# A nanobody against a metallo-beta-lactamase domain, swap by swap

The surface this nanobody covered was mostly a helix and the loop after it, with parts of a neighbouring helix and a strand at the edges. It belonged to a metallo-beta-lactamase domain-containing protein from unclassified Chloroflexota. Every verdict on binding here came from a prediction, and the structures too were computed rather than measured.

Target sequence: MGFYGWADWPHFFPVAFNRLPAGDMVSVINNKEFEIHASQVNHLIPCIGLRLECKTSGKVLAYSCDTEPCAQVIRLAKKADVLIHEANGHIHGHSSALQAGDIANQAEAKTLYLIHYPTGENPTDNLVKDAGLRFSGEVHLAEDFLALEL

Starting nanobody: QVQLVETGGGLVQAGGSLRLSCVASGGSLKIEIMGWFRQAPGKERDFVAGIDVDNGELYYQDSVKGRFTISRDNAKNTVYLQMNSLKPEDTAVYYCKALLSLRGSRTEYKNVWGRGTLVTVSS

Predicted structure:
């Protein structure tokens, strides 16, 4: 079983073993409280990025999953209030913090949270600095037990 | 508090040039990044150019490469944006940004913005 992110989400767990959505901006949930779109992103194993639109607040959250920089995340995160983007590094199947900041800038996201970043590594741990180079919004490192109010 | 003041905006014909300046003053926090963003009517602020203060690396949005040059006067905490071959699409309010580290932190940063300077490129 090779997909991550949305499989940990309570509403998706019972259906986590269905086929991954093919294509881009595929509507996977649409009810009175939320609309959720999914896109396949560019990783070594199948990975799904998500766009959550909260209908009651009008707020938008996007989640990159593990991915190289890709246009699908830009579309998922278009004008999102929050983009959560991986920052594992400039390596195949992943993104650096600089690249995540560039994606957030192109998407016109308001706030960027970096996840899946290396810990305890060299002085270039200035991940927020790197992402903030090209991104106008605030950048934060996501920690365990992060809670966002939409 | 660090303050940023932009100067150099104005009206210019397409094909012309302008030089923007941003002077940083005040405050005790370390400036890590200085750069330029622009905002056209109805759009969000978009990255134009940036400089890493420590190592001097320069970054440009693709649409301005070869036309715009960012530079810094280290002695004066001043950043310049030389804008050549201006196009009507470059019309925007240009904002200077500084990214400050909080008390030498490698993880806690603060954005500081100037009030902006209007650049209008007429056809």
């Amino acid at each position: 079983m090779g997909f991550y992110g949305w499989a940990d989400w309570p509403h998706f767990f019972p259906v986590a073993f269905n086929r991954l959505p093919a294509g881009d901006m595929v509507s996977v949930i649409n009810n009175k409280e939320f609309e959720i779109h999914a896109s396949q992103v560019n990783h070594l194993i199948p990975c799904i990025g998500l766009r959550l639109e909260c209908k009651t607040s009008g707020k938008v959250l996007a989640y990159s999953c593990d991915t190289e920089p890709c246009a699908q995340v830009i579309r998922l995160a278009k004008k999102a209030d929050v983009l959560i983007h991986e920052a594992n590094g400039h390596i195949h199947g992943h993104s650096s913090a600089l690249q995540a900041g560039d994606i957030a800038n192109q998407a016109e996201a308001k706030t960027l949270y970096l996840i899946h970043y290396p810990t305890g590594e060299n002085p270039t741990d200035n991940l927020v600095k790197d992402a903030g180079l090209r991104f106008s919004g605030e950048v934060h490192l996501a920690e365990d037990f992060l809670a966002l109010e939409l | 508090q660090v303050q940023l003041v932009e100067t150099g905006g104005g009206l210019v014909q397409a094909g012309g040039s302008l030089r923007l300046s941003c002077v940083a003053s005040g405050g005790s926090l370390k400036i890590e990044i200085m750069g330029w963003f622009r905002q056209a009517p109805g759009k969000e602020r978009d990255f134009v150019a940036g400089i890493d203060v420590d190592n001097g690396e320069l970054y440009y949005q693709d649409s301005v490469k070869g036309r715009f040059t960012i530079s810094r006067d280290n002695a004066k905490n001043t950043v310049y944006l030389q804008m050549n071959s201006l196009k009507p699409e470059d019309t925007a309010v240009y904002y200077c940004k500084a990214l400050l580290s909080l008390r030498g932190s490698r993880t806690e940063y603060k954005n500081v913005w100037g009030r902006g300077t209007l650049v209008t490129v007429s056809s």

Numbering runs sequentially along each chain, not by an antibody scheme. Each step was made from, and compared with, the best design so far, called the parent sequence.

## Around the target's K129

The first step, D52N in CDR2, ranked worse. The binder's D52 had formed a salt bridge with K129 on the target helix, whereas asparagine only grazed that lysine. A backbone hydrogen bond from binder F47 to target N105 also disappeared. Asparagine is close to aspartate in shape, so the missing charge was the likely cause.

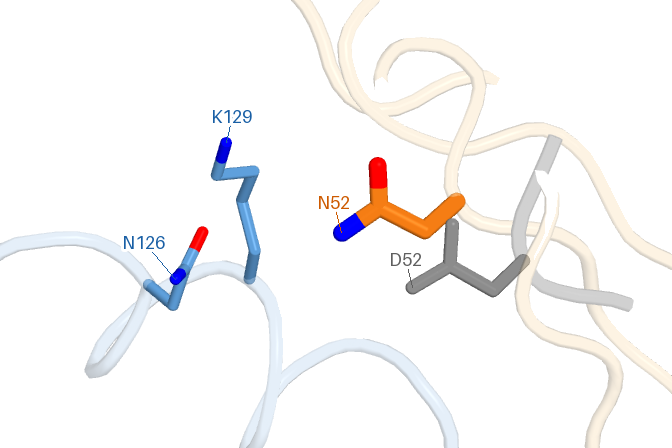
D52N near target N126 and K129, with the old side chain in gray, the new one in orange and target residues in blue. Here and below, any dashes link polar atoms that lie close in one sampled model; the discussion ignores those that don't recur across predictions.

With L99Q in CDR3, the modelled interface deteriorated. Leucine had rested against target K129, while glutamine merely brushed V128, K129, G132 and L133. The binder's E32 and D54 also lost their salt bridges to K129, which suggested a disturbance reaching beyond the swapped residue.

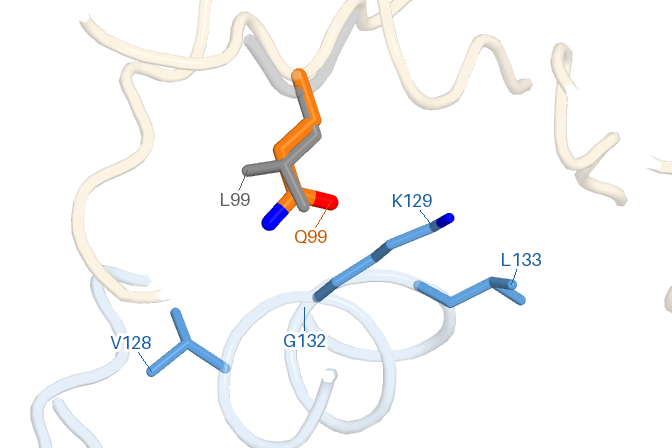
L99Q among target V128, K129, G132 and L133.

## The two ends of the helix

R106K in CDR3 ranked better and entered the parent sequence. Arginine had hardly reached target D125 and N126 at the start of the helix. Lysine lay against D125, and its backbone formed a hydrogen bond with that of N126, although binder E32 lost its salt bridge to target K129. Both side chains are positive, so fit probably mattered more than charge.

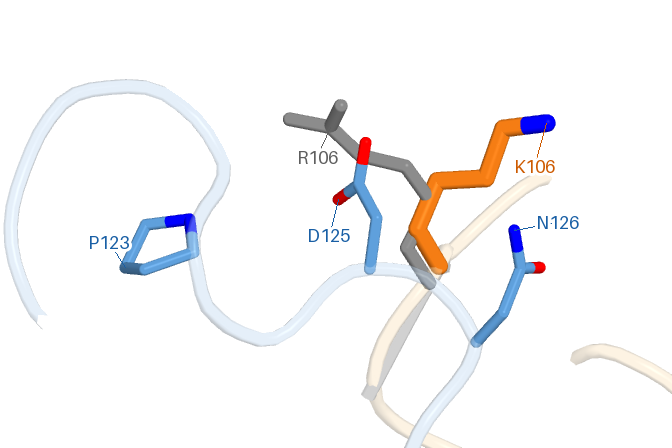
R106K beside target P123, D125 and N126.

Next came Y59R in CDR2, which ranked far worse. Tyrosine had leaned on target L133, and arginine touched both L133 and L98, but the framework lost backbone hydrogen bonds from E44 to target E108 and from F47 to target N105. A charged group may have been a poor neighbour for two leucines.

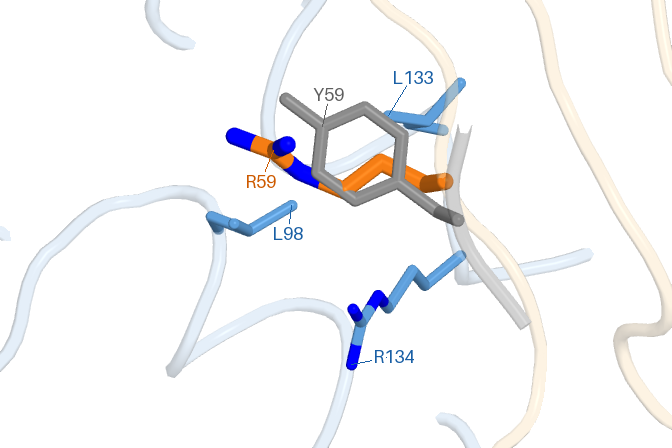
Y59R with target L98, L133 and R134.

The CDR3 swap K97S made the modelled interface deteriorate sharply. Lysine had donated hydrogen bonds to the backbone of target G132 and F135, where the helix ended; with serine, the nanobody could not be placed reliably. The free carbonyls at a helix's C-terminal end suit a positive group, and serine was presumably too short to reach them.

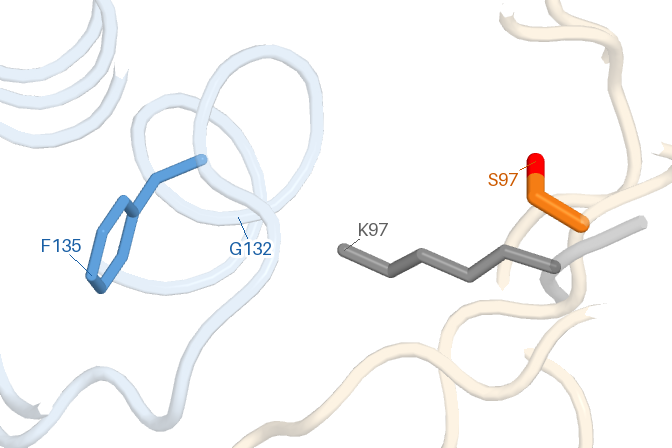
K97S next to target G132 and F135.

## Along the helix and the loop beyond it

Y59A, K97P and L99F together ranked far worse. In the parent sequence, these positions had contacted target L133, the G132 and F135 backbone, and K129, respectively. No dependable pose emerged for the variant. Losing the binder's lysine might have been enough, given K97S, but the three effects could not be separated.

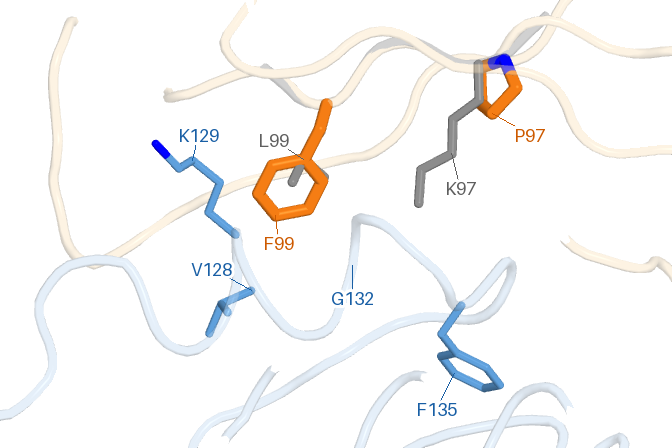
L99F and K97P laid onto the parent's pose, with target V128, K129, G132 and F135.

A step combining Y59F, L99N and N111T also ranked far worse. Binder Y59 and L99 had sat against target L133 and K129, and N111 in CDR3 had hydrogen-bonded to the backbone of target G137. The variant's placement was too uncertain to show new contacts, so no single swap could be blamed.

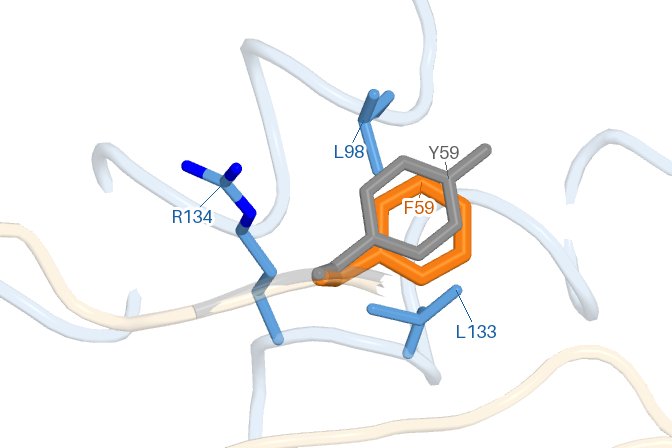
Y59F superimposed on the parent's pose, near target L98, L133 and R134.

D52S in CDR2 ranked far worse than the parent sequence. Serine still reached target K129, but with a hydrogen bond in place of the salt bridge, and the framework's backbone hydrogen bonds to target N105 and E108 vanished. As with D52N, binder E44 gained a salt bridge to target K79 while coming close to the like charge of target E108. Both neutral replacements thus pointed to a need for negative charge at position 52.

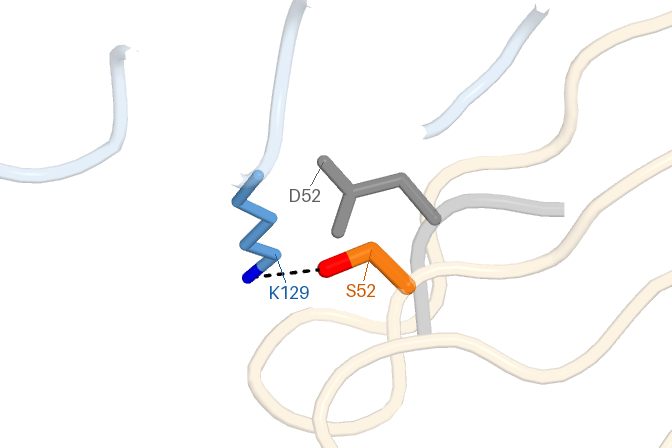
D52S facing target K129.

After the CDR3 swaps L99F, T107V and Y109D, the modelled interface deteriorated greatly. L99 had touched target K129, T107 had met T124 and L141, and Y109 had covered V128 and K129. The variant gave no trustworthy pose. Trading an aromatic ring for a small charged group beside a valine was a plausible cost, though it was not tested alone.

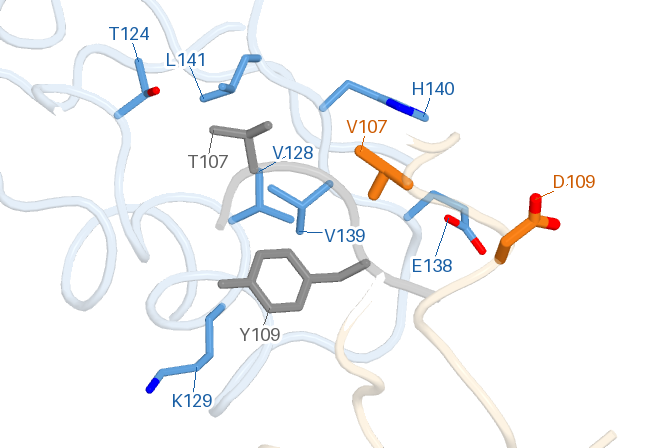
T107V and Y109D laid onto the parent's pose, with target T124, V128, K129 and E138 through L141.

## Where the three CDRs met the helix

E32R in CDR1 ranked better and was carried forward. Glutamate had lain against target K129, with no salt bridge in this parent sequence. Arginine kept that contact and added a hydrogen bond to target N126. Its longer reach apparently outweighed the drawback of a positive charge near the lysine.

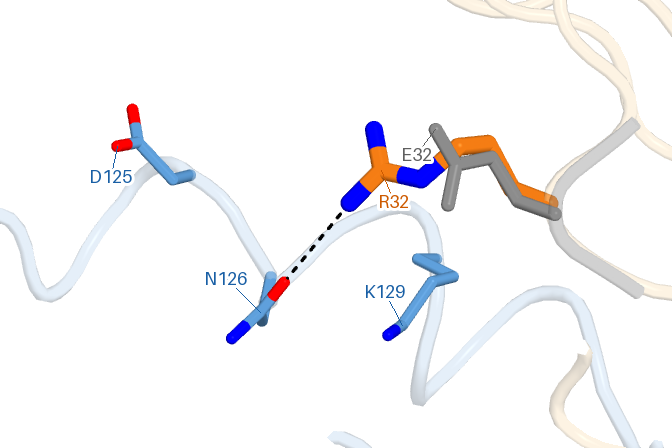
E32R alongside target D125, N126 and K129.

The neighbouring swap, I33S, left the ranking about the same and was not adopted at this step. Isoleucine had touched target K129 and L133, while serine touched only L133. The extra hydrophobic bulk seemed to contribute little.

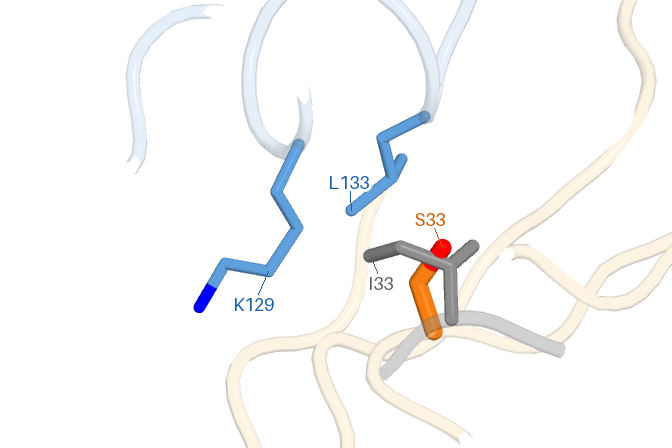
I33S near target K129 and L133.

When I33S was combined with D54E in CDR2 and Y109L in CDR3, the modelled interface improved, and all three joined the parent sequence. Serine again touched only target L133, and glutamate preserved the salt bridge to K129. Leucine covered target V128 and K129 as tyrosine had, but without its hydrogen bond to the D125 backbone.

Binder R32 now bonded to that backbone, while D52 settled against target K129 and L99 against G132, suggesting a snugger fit around the helix. Since I33S alone had made little difference, the gain probably involved one or both of the other swaps.

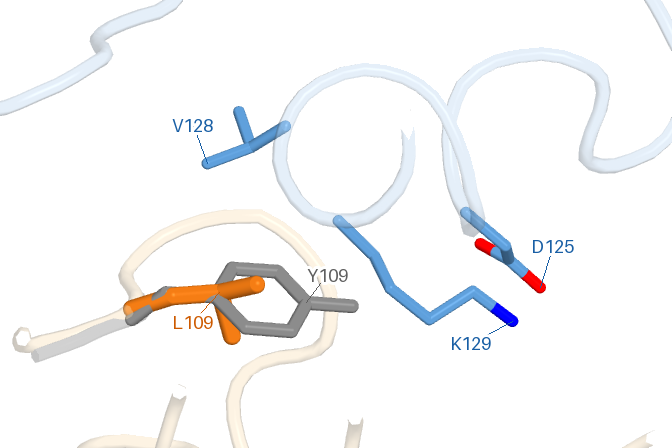
Y109L against target D125, V128 and K129.

The CDR2 trio D52Y, E54L and Y59R ranked far worse. Both acids had formed salt bridges with target K129, D52 despite lying near the negative D130, and Y59 had rested on target L98 and L133. No reliable pose remained to inspect. The result agreed with the earlier single swaps at 52 and 59, but revealed nothing separate about E54L.

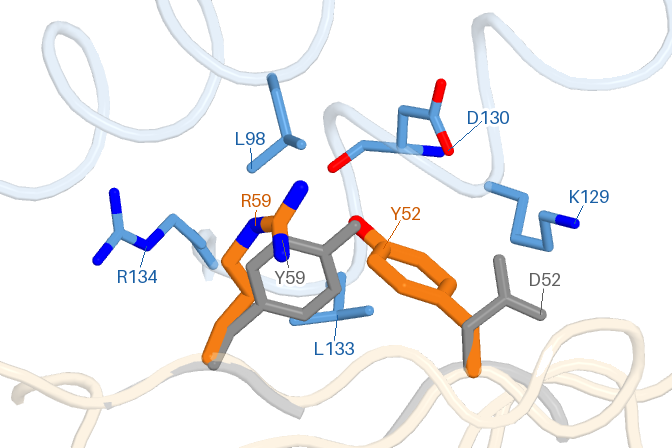
D52Y and Y59R placed on the parent's pose, with target L98, K129, D130, L133 and R134.

L99Q, repeated in the current parent sequence, ranked about the same and was not kept. Glutamine retained leucine's contacts with target K129 and G132 and added a hydrogen bond to the V128 backbone. This time no salt bridges were lost, which may explain why a previously harmful swap was tolerated among different neighbours.

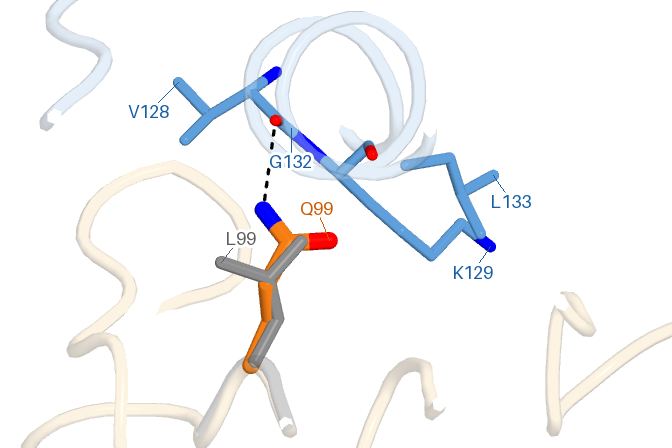
L99Q beside target V128, K129, G132 and L133.

S33H, Y59F and L99S, one swap in each CDR, caused a large deterioration in the modelled interface. Histidine added target K129 and G132 to serine's contact with L133. Phenylalanine kept target L133 but lost L98, and serine at 99 gave up K129 and G132 without finding another stable partner.

Binder T107 also left target T124 and formed a backbone hydrogen bond with L141, while the binder's own E108 engaged target H140. CDR3 may have shifted toward the strand at the helix's expense, though the responsible swap was not isolated.

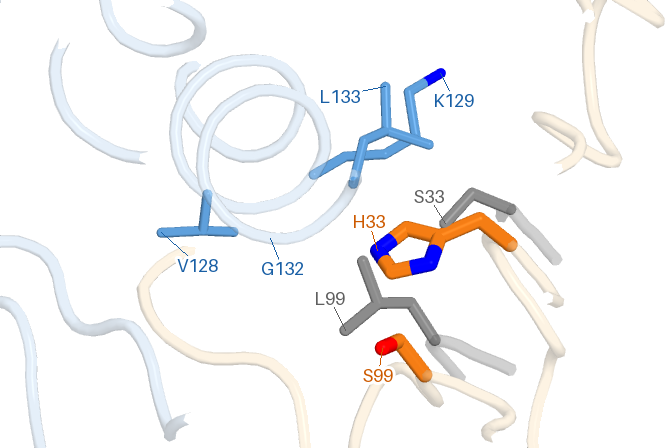
S33H and L99S with target V128, K129, G132 and L133.

## Loop positions facing no target residue

L102I in CDR3 made no real difference to the ranking, and the parent sequence stayed as it was. Neither leucine nor its isomer held a lasting contact with the target, so moving the side chain's branch point presumably had little to affect.

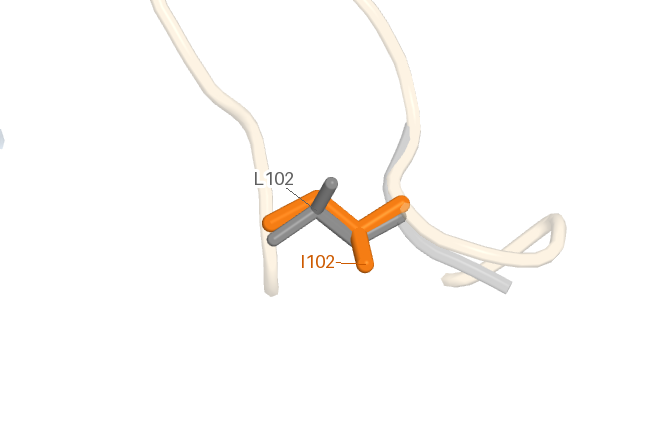
L102I, with no target residue close enough to draw.

With K30G in CDR1, the ranking was essentially unchanged, and the swap was left out. Neither residue engaged the target steadily, which probably explained why the whole charged side chain was dispensable.

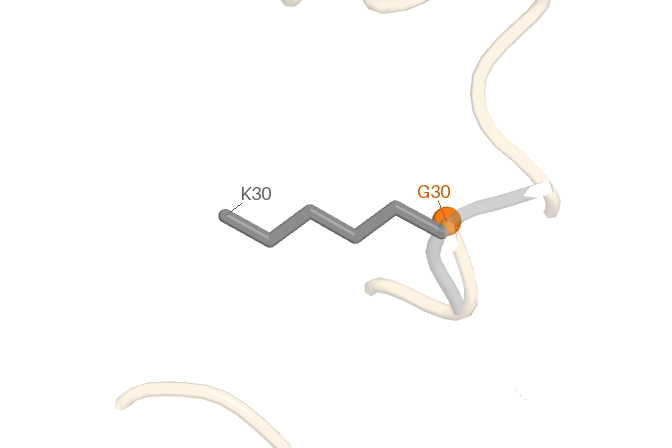
K30G, with no target residue within drawing range.

## The whole interface

The best design carried E32R, I33S, D54E, R106K and Y109L. It ranked far better than the start, and its interface was predicted with confidence.

Final nanobody: QVQLVETGGGLVQAGGSLRLSCVASGGSLKIRSMGWFRQAPGKERDFVAGIDVENGELYYQDSVKGRFTISRDNAKNTVYLQMNSLKPEDTAVYYCKALLSLRGSKTELKNVWGRGTLVTVSS

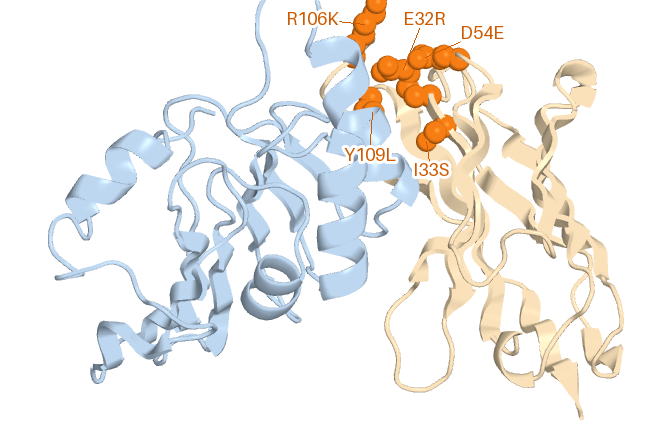
The final complex, with the target in pale blue, the binder in pale orange and side chains that differ from the start as orange spheres.

The predictions favored a binder that surrounded target K129, with acids at 52 and 54 meeting its charge and leucines at 99 and 109 lying alongside it. At the start of the helix they favored arginine at 32, hydrogen-bonded to target D125 and N126, and lysine at 106, which ended in a salt bridge with D125. At the other end they favored lysine at 97 for the target's backbone, and tyrosine at 59 against target L98 and L133. The framework aromatics F37, F47 and W113 covered target L133 through S136, but were never varied.

The clearest things to avoid, for predicted binding, were neutralizing D52, shortening K97 and putting arginine at 59. Position 99 accepted glutamine in only one of two backgrounds, so leucine was the safer choice there, while positions 30, 33 and 102 tolerated the single swaps tried.